Student: A phenylalanine flanked by acidic residues marks this site on ribonuclease VapC from Nitrobacteraceae. How does our 69-residue minibinder meet it?

Target: MIVMDASAALAMFLDEREHLANDELFESLADQQFVVPAHWHAEIGNALTTNVRRGRLTPDKLEYALHNLKILEVITQSPPEFDDIAVAVRRALDSGLTYYDELYVRLAEFRNLPLFTFDGQMRKAARQRGVEILPG

Starting binder: SEDEKKMKKLIKQLEEAVKALKKAKKEGDKEKIYDLKLEYILISMLARKLRIKSKRLMELQREFVRIAR

In silico complex, binder last:
């Protein structure tokens, strides 16, 4: 299983497929189930809406993304308990991450799963915590 | 059955994707190669979701990966 960052998913399904030149990434994505934090679906929906409003996403590309996302079956992690929020806030502040980004790194760490992300700060935090990163 | 119909559809899609990949590799069409790799990922996810057990599908998957390298 792989923890999937919403921004990485959108990049792959919309407009940055040249990352699939990396054979390890291509083969890993084909063979794995995805796990996501509870806010992932809201993050996807917000990003699609924002990109349409800003003129970055045409109606045709929106429908293509929605079709691909419908096929993508993710395992959604339960929302955190309040005590978990307090820990995550402190770790996000220490790492310079947003709280939402911290939840990805924290999920990958907790379940001992690779994290799929292109975000430089998430990758840095993951390395420091011994989380395997895709692409490597 | 409905499962067999879905399986036959996925096998046909993957057969066409393998053919298209061979052509795109020969022509050096990098953008088409990347599009076909994404299509392969989605076919593989759907096949796993449907729990399809097919030697033909597995052979096509191995062939796709071999050509893609």
């Amino acid at each position: 299983m792989i923890v999937m960052d919403a921004s990485a998913a959108l990049a792959m399904f919309l407009d940055e497929r040249e990352h699939l030149a990396n054979d390890e990434l291509f083969e890993s994505l084909a063979d794995q189930q995805f796990v996501v934090p509870a806010h992932w679906h809201a993050e996807i929906g917000n990003a699609l809406t924002t990109n349409v409003r800003r003129g970055r996403l045409t109606p045709d590309k929106l429908e293509y993304a929605l079709h691909n996302l419908k096929i993508l079956e993710v395992i959604t992690q339960s929302p955190p308990e309040f005590d978990d929020i307090a820990v995550a806030v402190r770790r996000a502040l220490d790492s310079g991450l947003t709280y939402y980004d911290e939840l990805y790194v924290r999920l990958a760490e907790f379940r001992n799963l690779p994290l799929f992300t292109f975000d430089g700060q998430m990758r840095k935090a993951a390395r420091q915590r011994g989380v395997e990163i895709l692409p490597g | 059955s409905e499962d067999e119909k879905k399986m036959k559809k996925l096998i046909k899609q993957l057969e066409e994707a393998v053919k298209a990949l061979k052509k795109a590799k020969k022509e050096g069409d990098k953008e088409k190669i990347y599009d076909l790799k994404l299509e392969y990922i989605l076919i593989s996810m759907l096949a796993r979701k449907l729990r399809i057990k097919s030697k033909r599908l597995m052979e096509l998957q191995r062939e796709f990966v071999r050509i893609a390298r």

Tutor: Mostly through its second helix, while its third also reaches that phenylalanine, target F26. All structures and binding effects here are computed predictions, not laboratory measurements.

Student: In binder helix 2, L42 rests against target F13 and N68. Is predicted binding increased, decreased or unchanged by L42A?

Tutor: Increased, so this becomes the running best. A42 touches target I71, and binder E31 gains a salt bridge to target R17. The smaller side chain may let the helix settle differently.

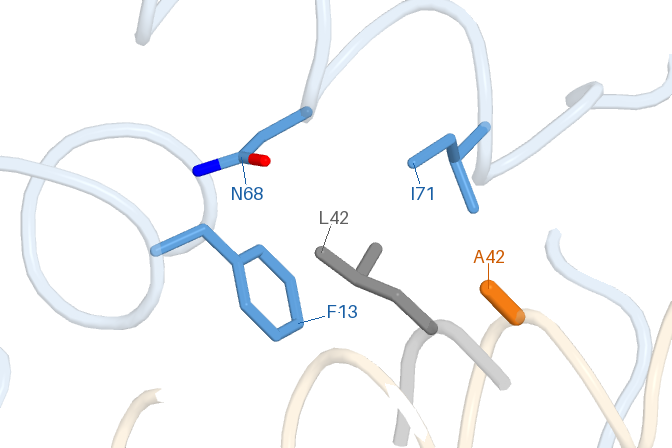
L42A, with the old side chain gray, the new one orange, and target F13, N68 and I71 blue. Here and below, any dashes link polar atoms that lie close in one sampled model; the description keeps to bonds found in a majority of the models.

Student: Binder D35 pairs with target R17 and hydrogen-bonds to Y64. Binder K37 bonds to target L20's backbone and touches L20 and F26. Does D35I with K37W hold the target more firmly?

Tutor: No, far less firmly in the prediction, with no reliable pose. Losing those polar bonds may be responsible, but the mutations aren't separated.

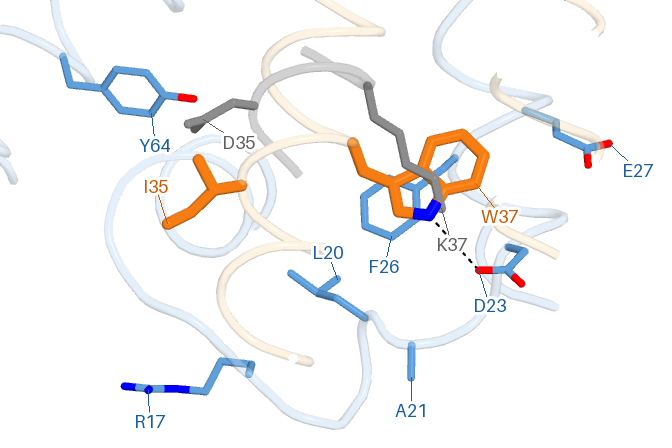
K37W and D35I near target R17, L20, F26 and Y64.

Student: Binder L38 touches target F13 and L20, while binder R48 bonds to target D31's backbone and touches Q33. Would ordering L38F with R48K give me a better binder?

Tutor: No, a worse one is predicted. K48 keeps those contacts, while F38 meets target F13, N68 and L72 but leaves L20. The ring may fit poorly, though either mutation could be responsible.

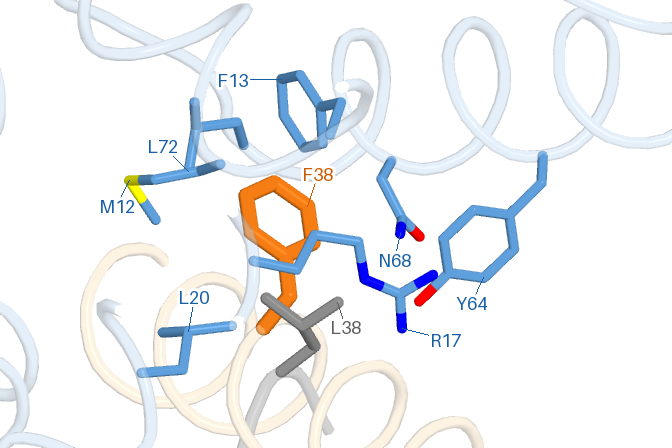
L38F among target F13, L20, N68 and L72.

Student: Binder S44 hydrogen-bonds to target D31, and binder F64, in helix 3, leans on target F26. Classify the effect of S44R with F64M.

Tutor: Predicted binding is greatly decreased, and no convincing pose emerges. Arginine may be too long here, or methionine may cover target F26 less well.

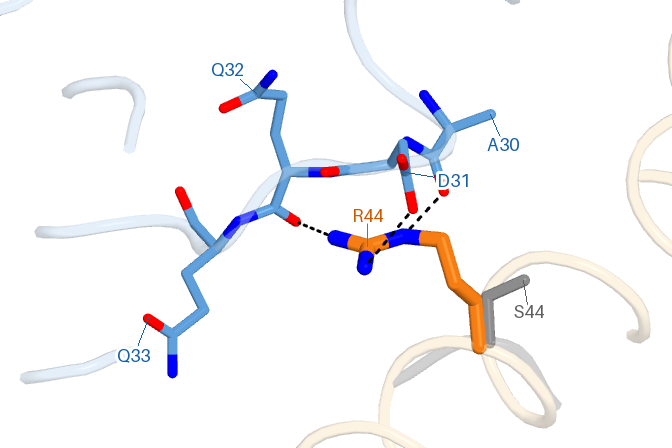
S44R beside target A30, D31, Q32 and Q33.

Student: Binder K49 lies against target E73 in a salt bridge. I'm curious whether K49Y binds more firmly than the running best.

Tutor: No, it is expected to bind far less firmly, and its placement is uncertain. That acidic loop residue probably favors a positive partner.

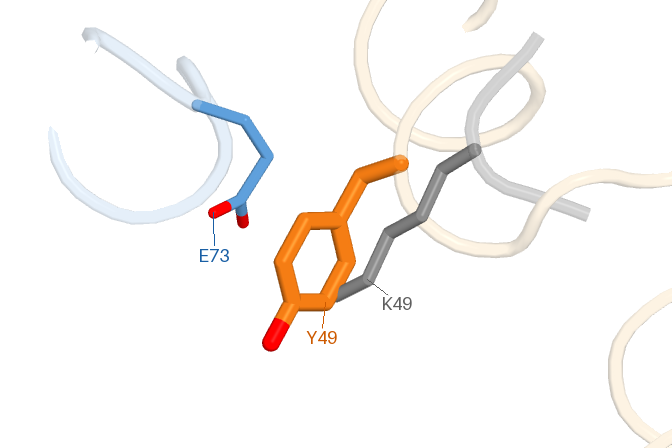
K49Y beside target E73.

Student: Back to binder S44 and its hydrogen bond to target D31. Would S44N alone give me a better binder?

Tutor: Yes, a better one is predicted, and it joins L42A in the running best. N44 bonds to target A30's backbone and touches D31, which gains a salt bridge from binder R48. The amide plausibly reaches backbone that serine cannot.

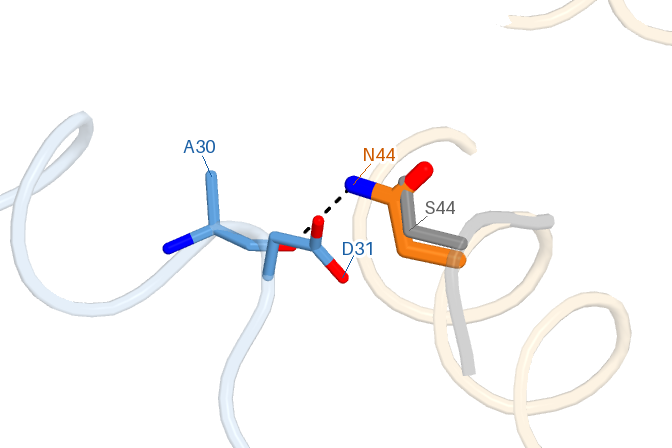
S44N beside target A30 and D31.

Student: Binder R48 now engages target D31's charge and backbone and touches Q33. How would you classify R48T?

Tutor: Computed binding is decreased. T48 keeps only target Q33, and binder N44 stops resting on target D31. Short, neutral threonine presumably cannot replace arginine's reach and charge.

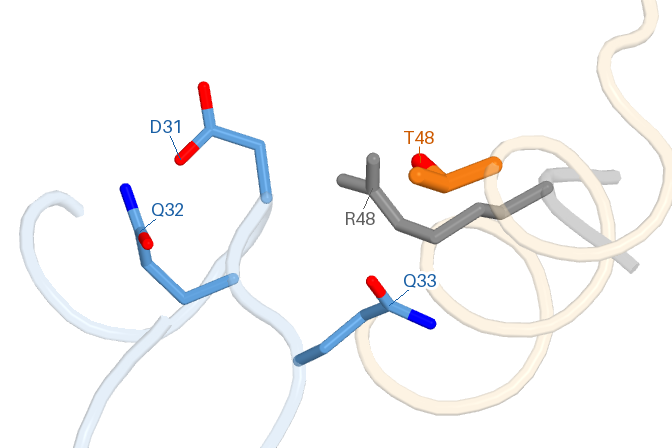
R48T beside target D31, Q32 and Q33.

Student: Binder K37 still bonds to target L20's backbone and lies along L20 and F26. Is the target held more firmly with K37H?

Tutor: No, far less firmly by prediction, without a dependable pose. Lysine's long chain and terminal amine seem to supply both packing and a hydrogen bond, which a ring may struggle to match.

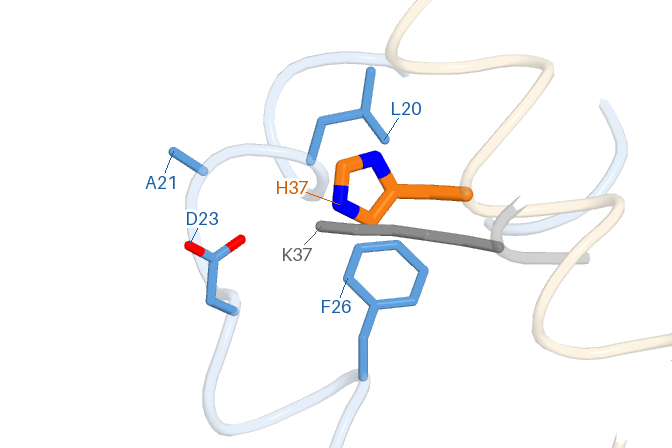
K37H near target L20, A21, D23 and F26.

Student: This step combines R48P and F64W, replacing the binder's contacts with target D31 and Q33, and with F26, respectively. Would ordering it get me a better binder?

Tutor: No, a far worse one is predicted, with no trustworthy placement. Proline may disrupt helix 2 as well as removing the salt bridge; tryptophan's share is unknown.

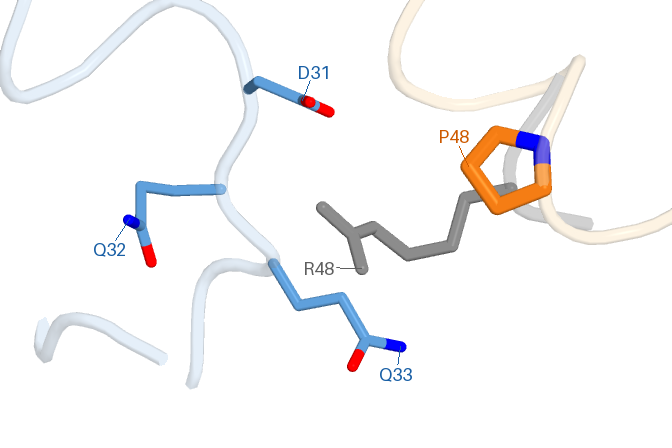
R48P, laid onto the earlier design's pose, near target D31, Q32 and Q33.

Student: The binder's terminal R69 forms a salt bridge with target E27. Does R69E increase binding, decrease it or leave it unchanged?

Tutor: It sharply decreases predicted binding. E69 puts a negative charge near target E27, probably turning attraction into repulsion.

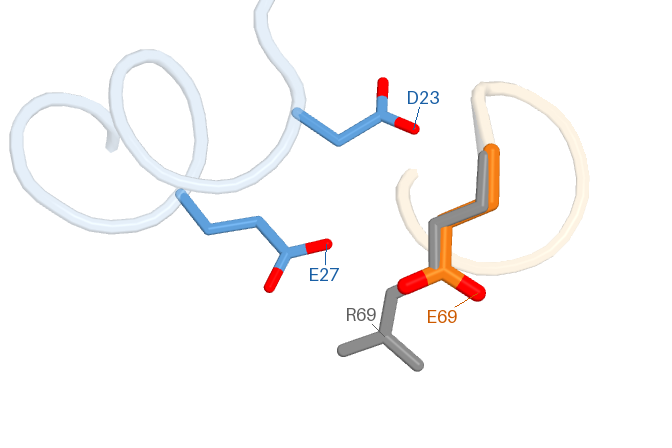
R69E near target D23 and E27.

Student: Binder Y34 covers target R17, E18 and L20, and binder I41 touches target F26 and A30. Does Y34W with I41M tighten the hold?

Tutor: No, the modelled hold is far weaker. W34 keeps the same partners and M41 adds target L29 and F34, but binder N44 and R48 lose packing against the target's loop. Extra bulk at either position might shift the helix.

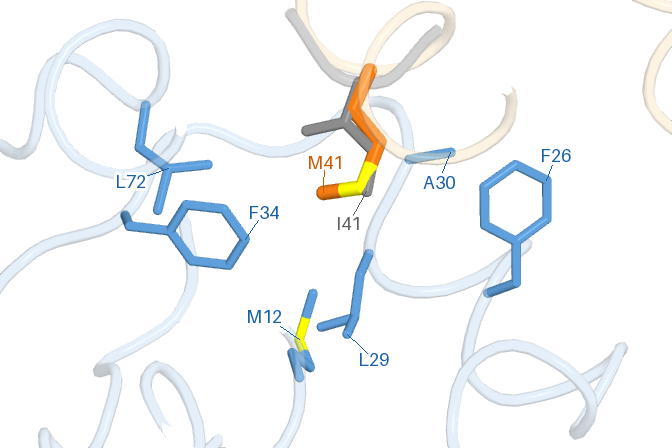
I41M among target F26, L29, A30 and F34.

Student: Binder V18, in helix 1, has no consistent target contact, while binder M45 meets target F34 and L72. Would V18I with M45A be a better binder to order?

Tutor: Yes, it is predicted to be better, and both enter the running best. I18 still lacks steady contact, A45 only grazes target I71 and L72, and binder R48 moves its backbone bond from target D31 to Q32. Less bulk may improve seating, but neither mutation can be credited alone.

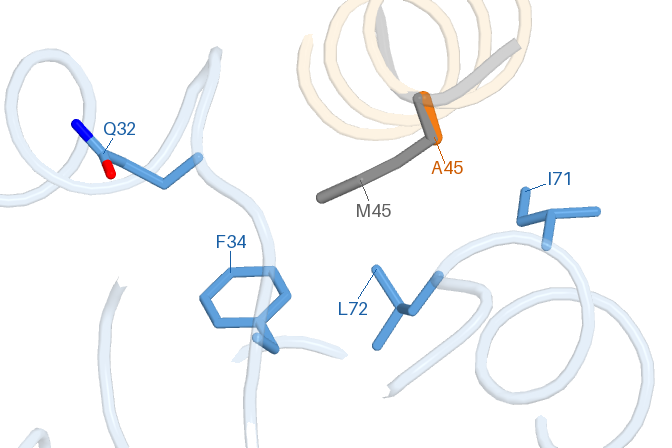
M45A near target Q32, F34, I71 and L72.

Student: Binder Y40 sits on target F26 and A30. Classify Y40F.

Tutor: Predicted binding is essentially unchanged, so Y40 stays. F40 touches the same residues, suggesting the hydroxyl adds little here.

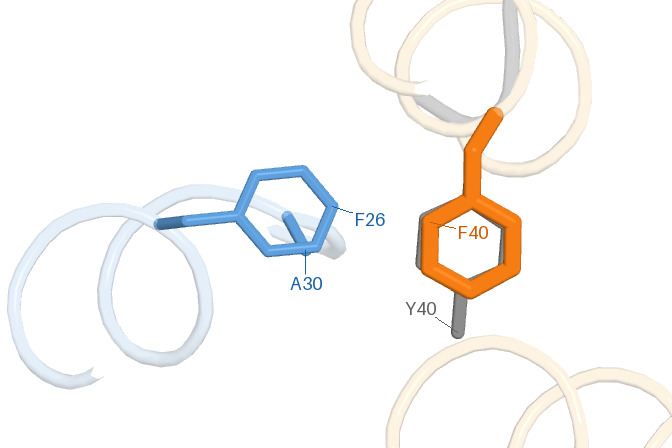
Y40F against target F26 and A30.

Student: In helix 3, binder V65 touches target E27. Does V65I leave the target more firmly bound?

Tutor: No, about as firmly in the prediction, so V65 stays. I65 also reaches target F26, apparently to little benefit.

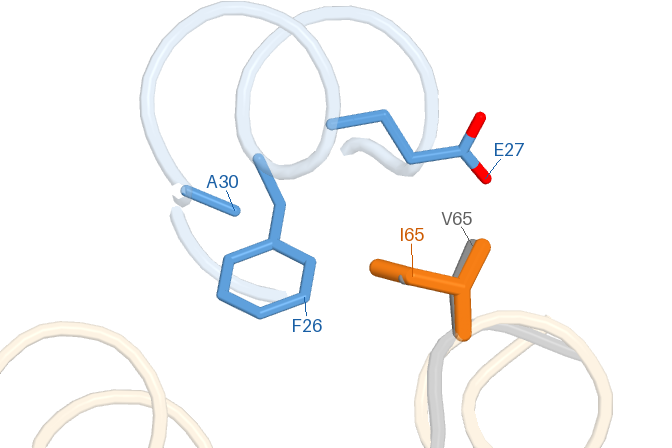
V65I near target F26, E27 and A30.

Student: Binder E31 makes a salt bridge and a backbone hydrogen bond with target R17. Binder R48 pairs with target D31 and bonds to Q32's backbone. Would E31Y with R48K give me a better binder?

Tutor: No, a far worse one is expected. Y31 bonds to target E18 instead, and K48 keeps the salt bridge but loses the backbone bond. Either loss could outweigh the contacts gained elsewhere.

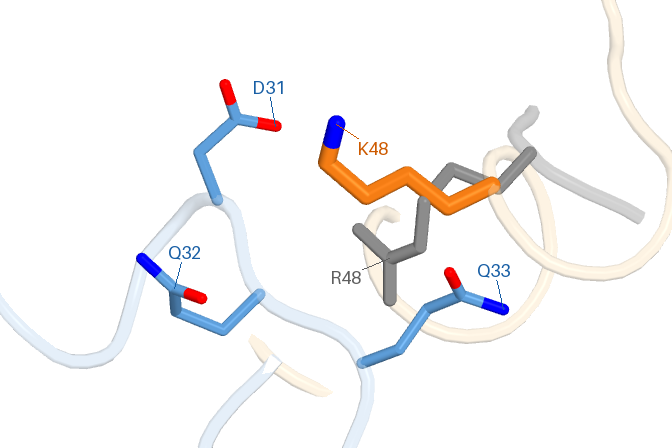
R48K beside target D31, Q32 and Q33.

Student: Binder L38 rests on target F13 and L20, and binder I41 on target F26 and A30. How do you classify L38V with I41R?

Tutor: Computed binding is greatly decreased, leaving no clear pose. Arginine may bury a charge among nonpolar residues, and valine may fall short of leucine's partners; this step cannot separate them.

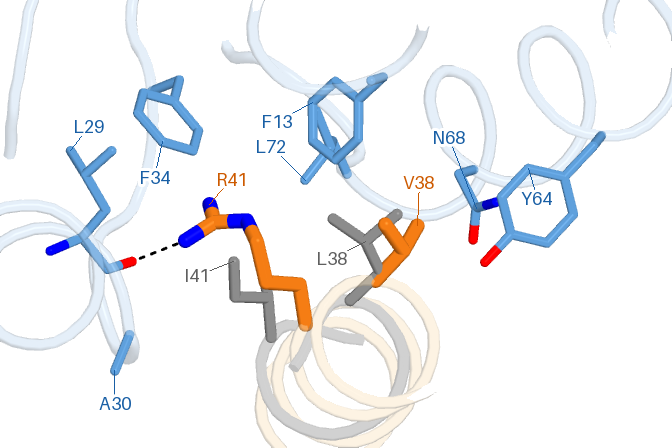
I41R and L38V near target F13, L29, A30 and F34.

Student: Which design comes out best overall?

Tutor: The one carrying V18I, L42A, S44N and M45A. It is predicted to bind far better than the start, with a confidently modelled interface.

Final binder: SEDEKKMKKLIKQLEEAIKALKKAKKEGDKEKIYDLKLEYIAINALARKLRIKSKRLMELQREFVRIAR

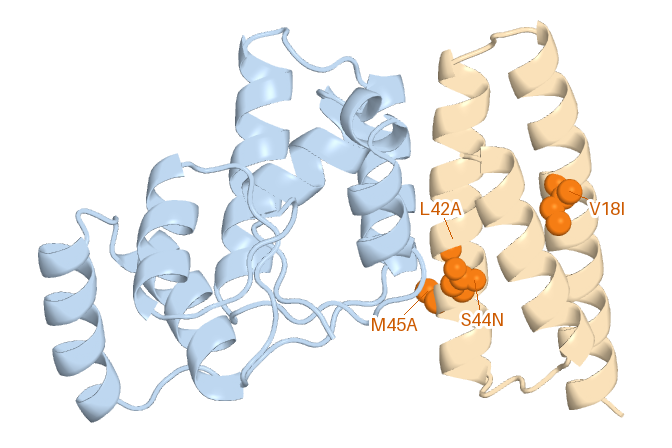
The final complex, with the target pale blue, the binder pale orange, and side chains that differ from the start as orange spheres.

Student: So what does this target want from a binder?

Tutor: The predictions favor a nonpolar center, with binder Y34, L38, I41, F64 and either tyrosine or phenylalanine at 40 covering target F13, L20, F26 and A30. Valine and isoleucine serve about equally at binder position 65. Alanine is favored at 42, and possibly at 45, which changed only alongside V18I.

Around that center they favor complementary charges: binder E31 and D35 for target R17, binder R48 for target D31, binder K49 for target E73, and binder R69 for target E27. Binder K37, N44 and R48 add hydrogen bonds to the target's backbone.

They disfavor reversing the charge at binder position 69 or giving up the long, positive side chains at 37, 48 and 49. Extra bulk or charge in the center and proline in helix 2 also look unfavorable, although that evidence comes only from paired mutations.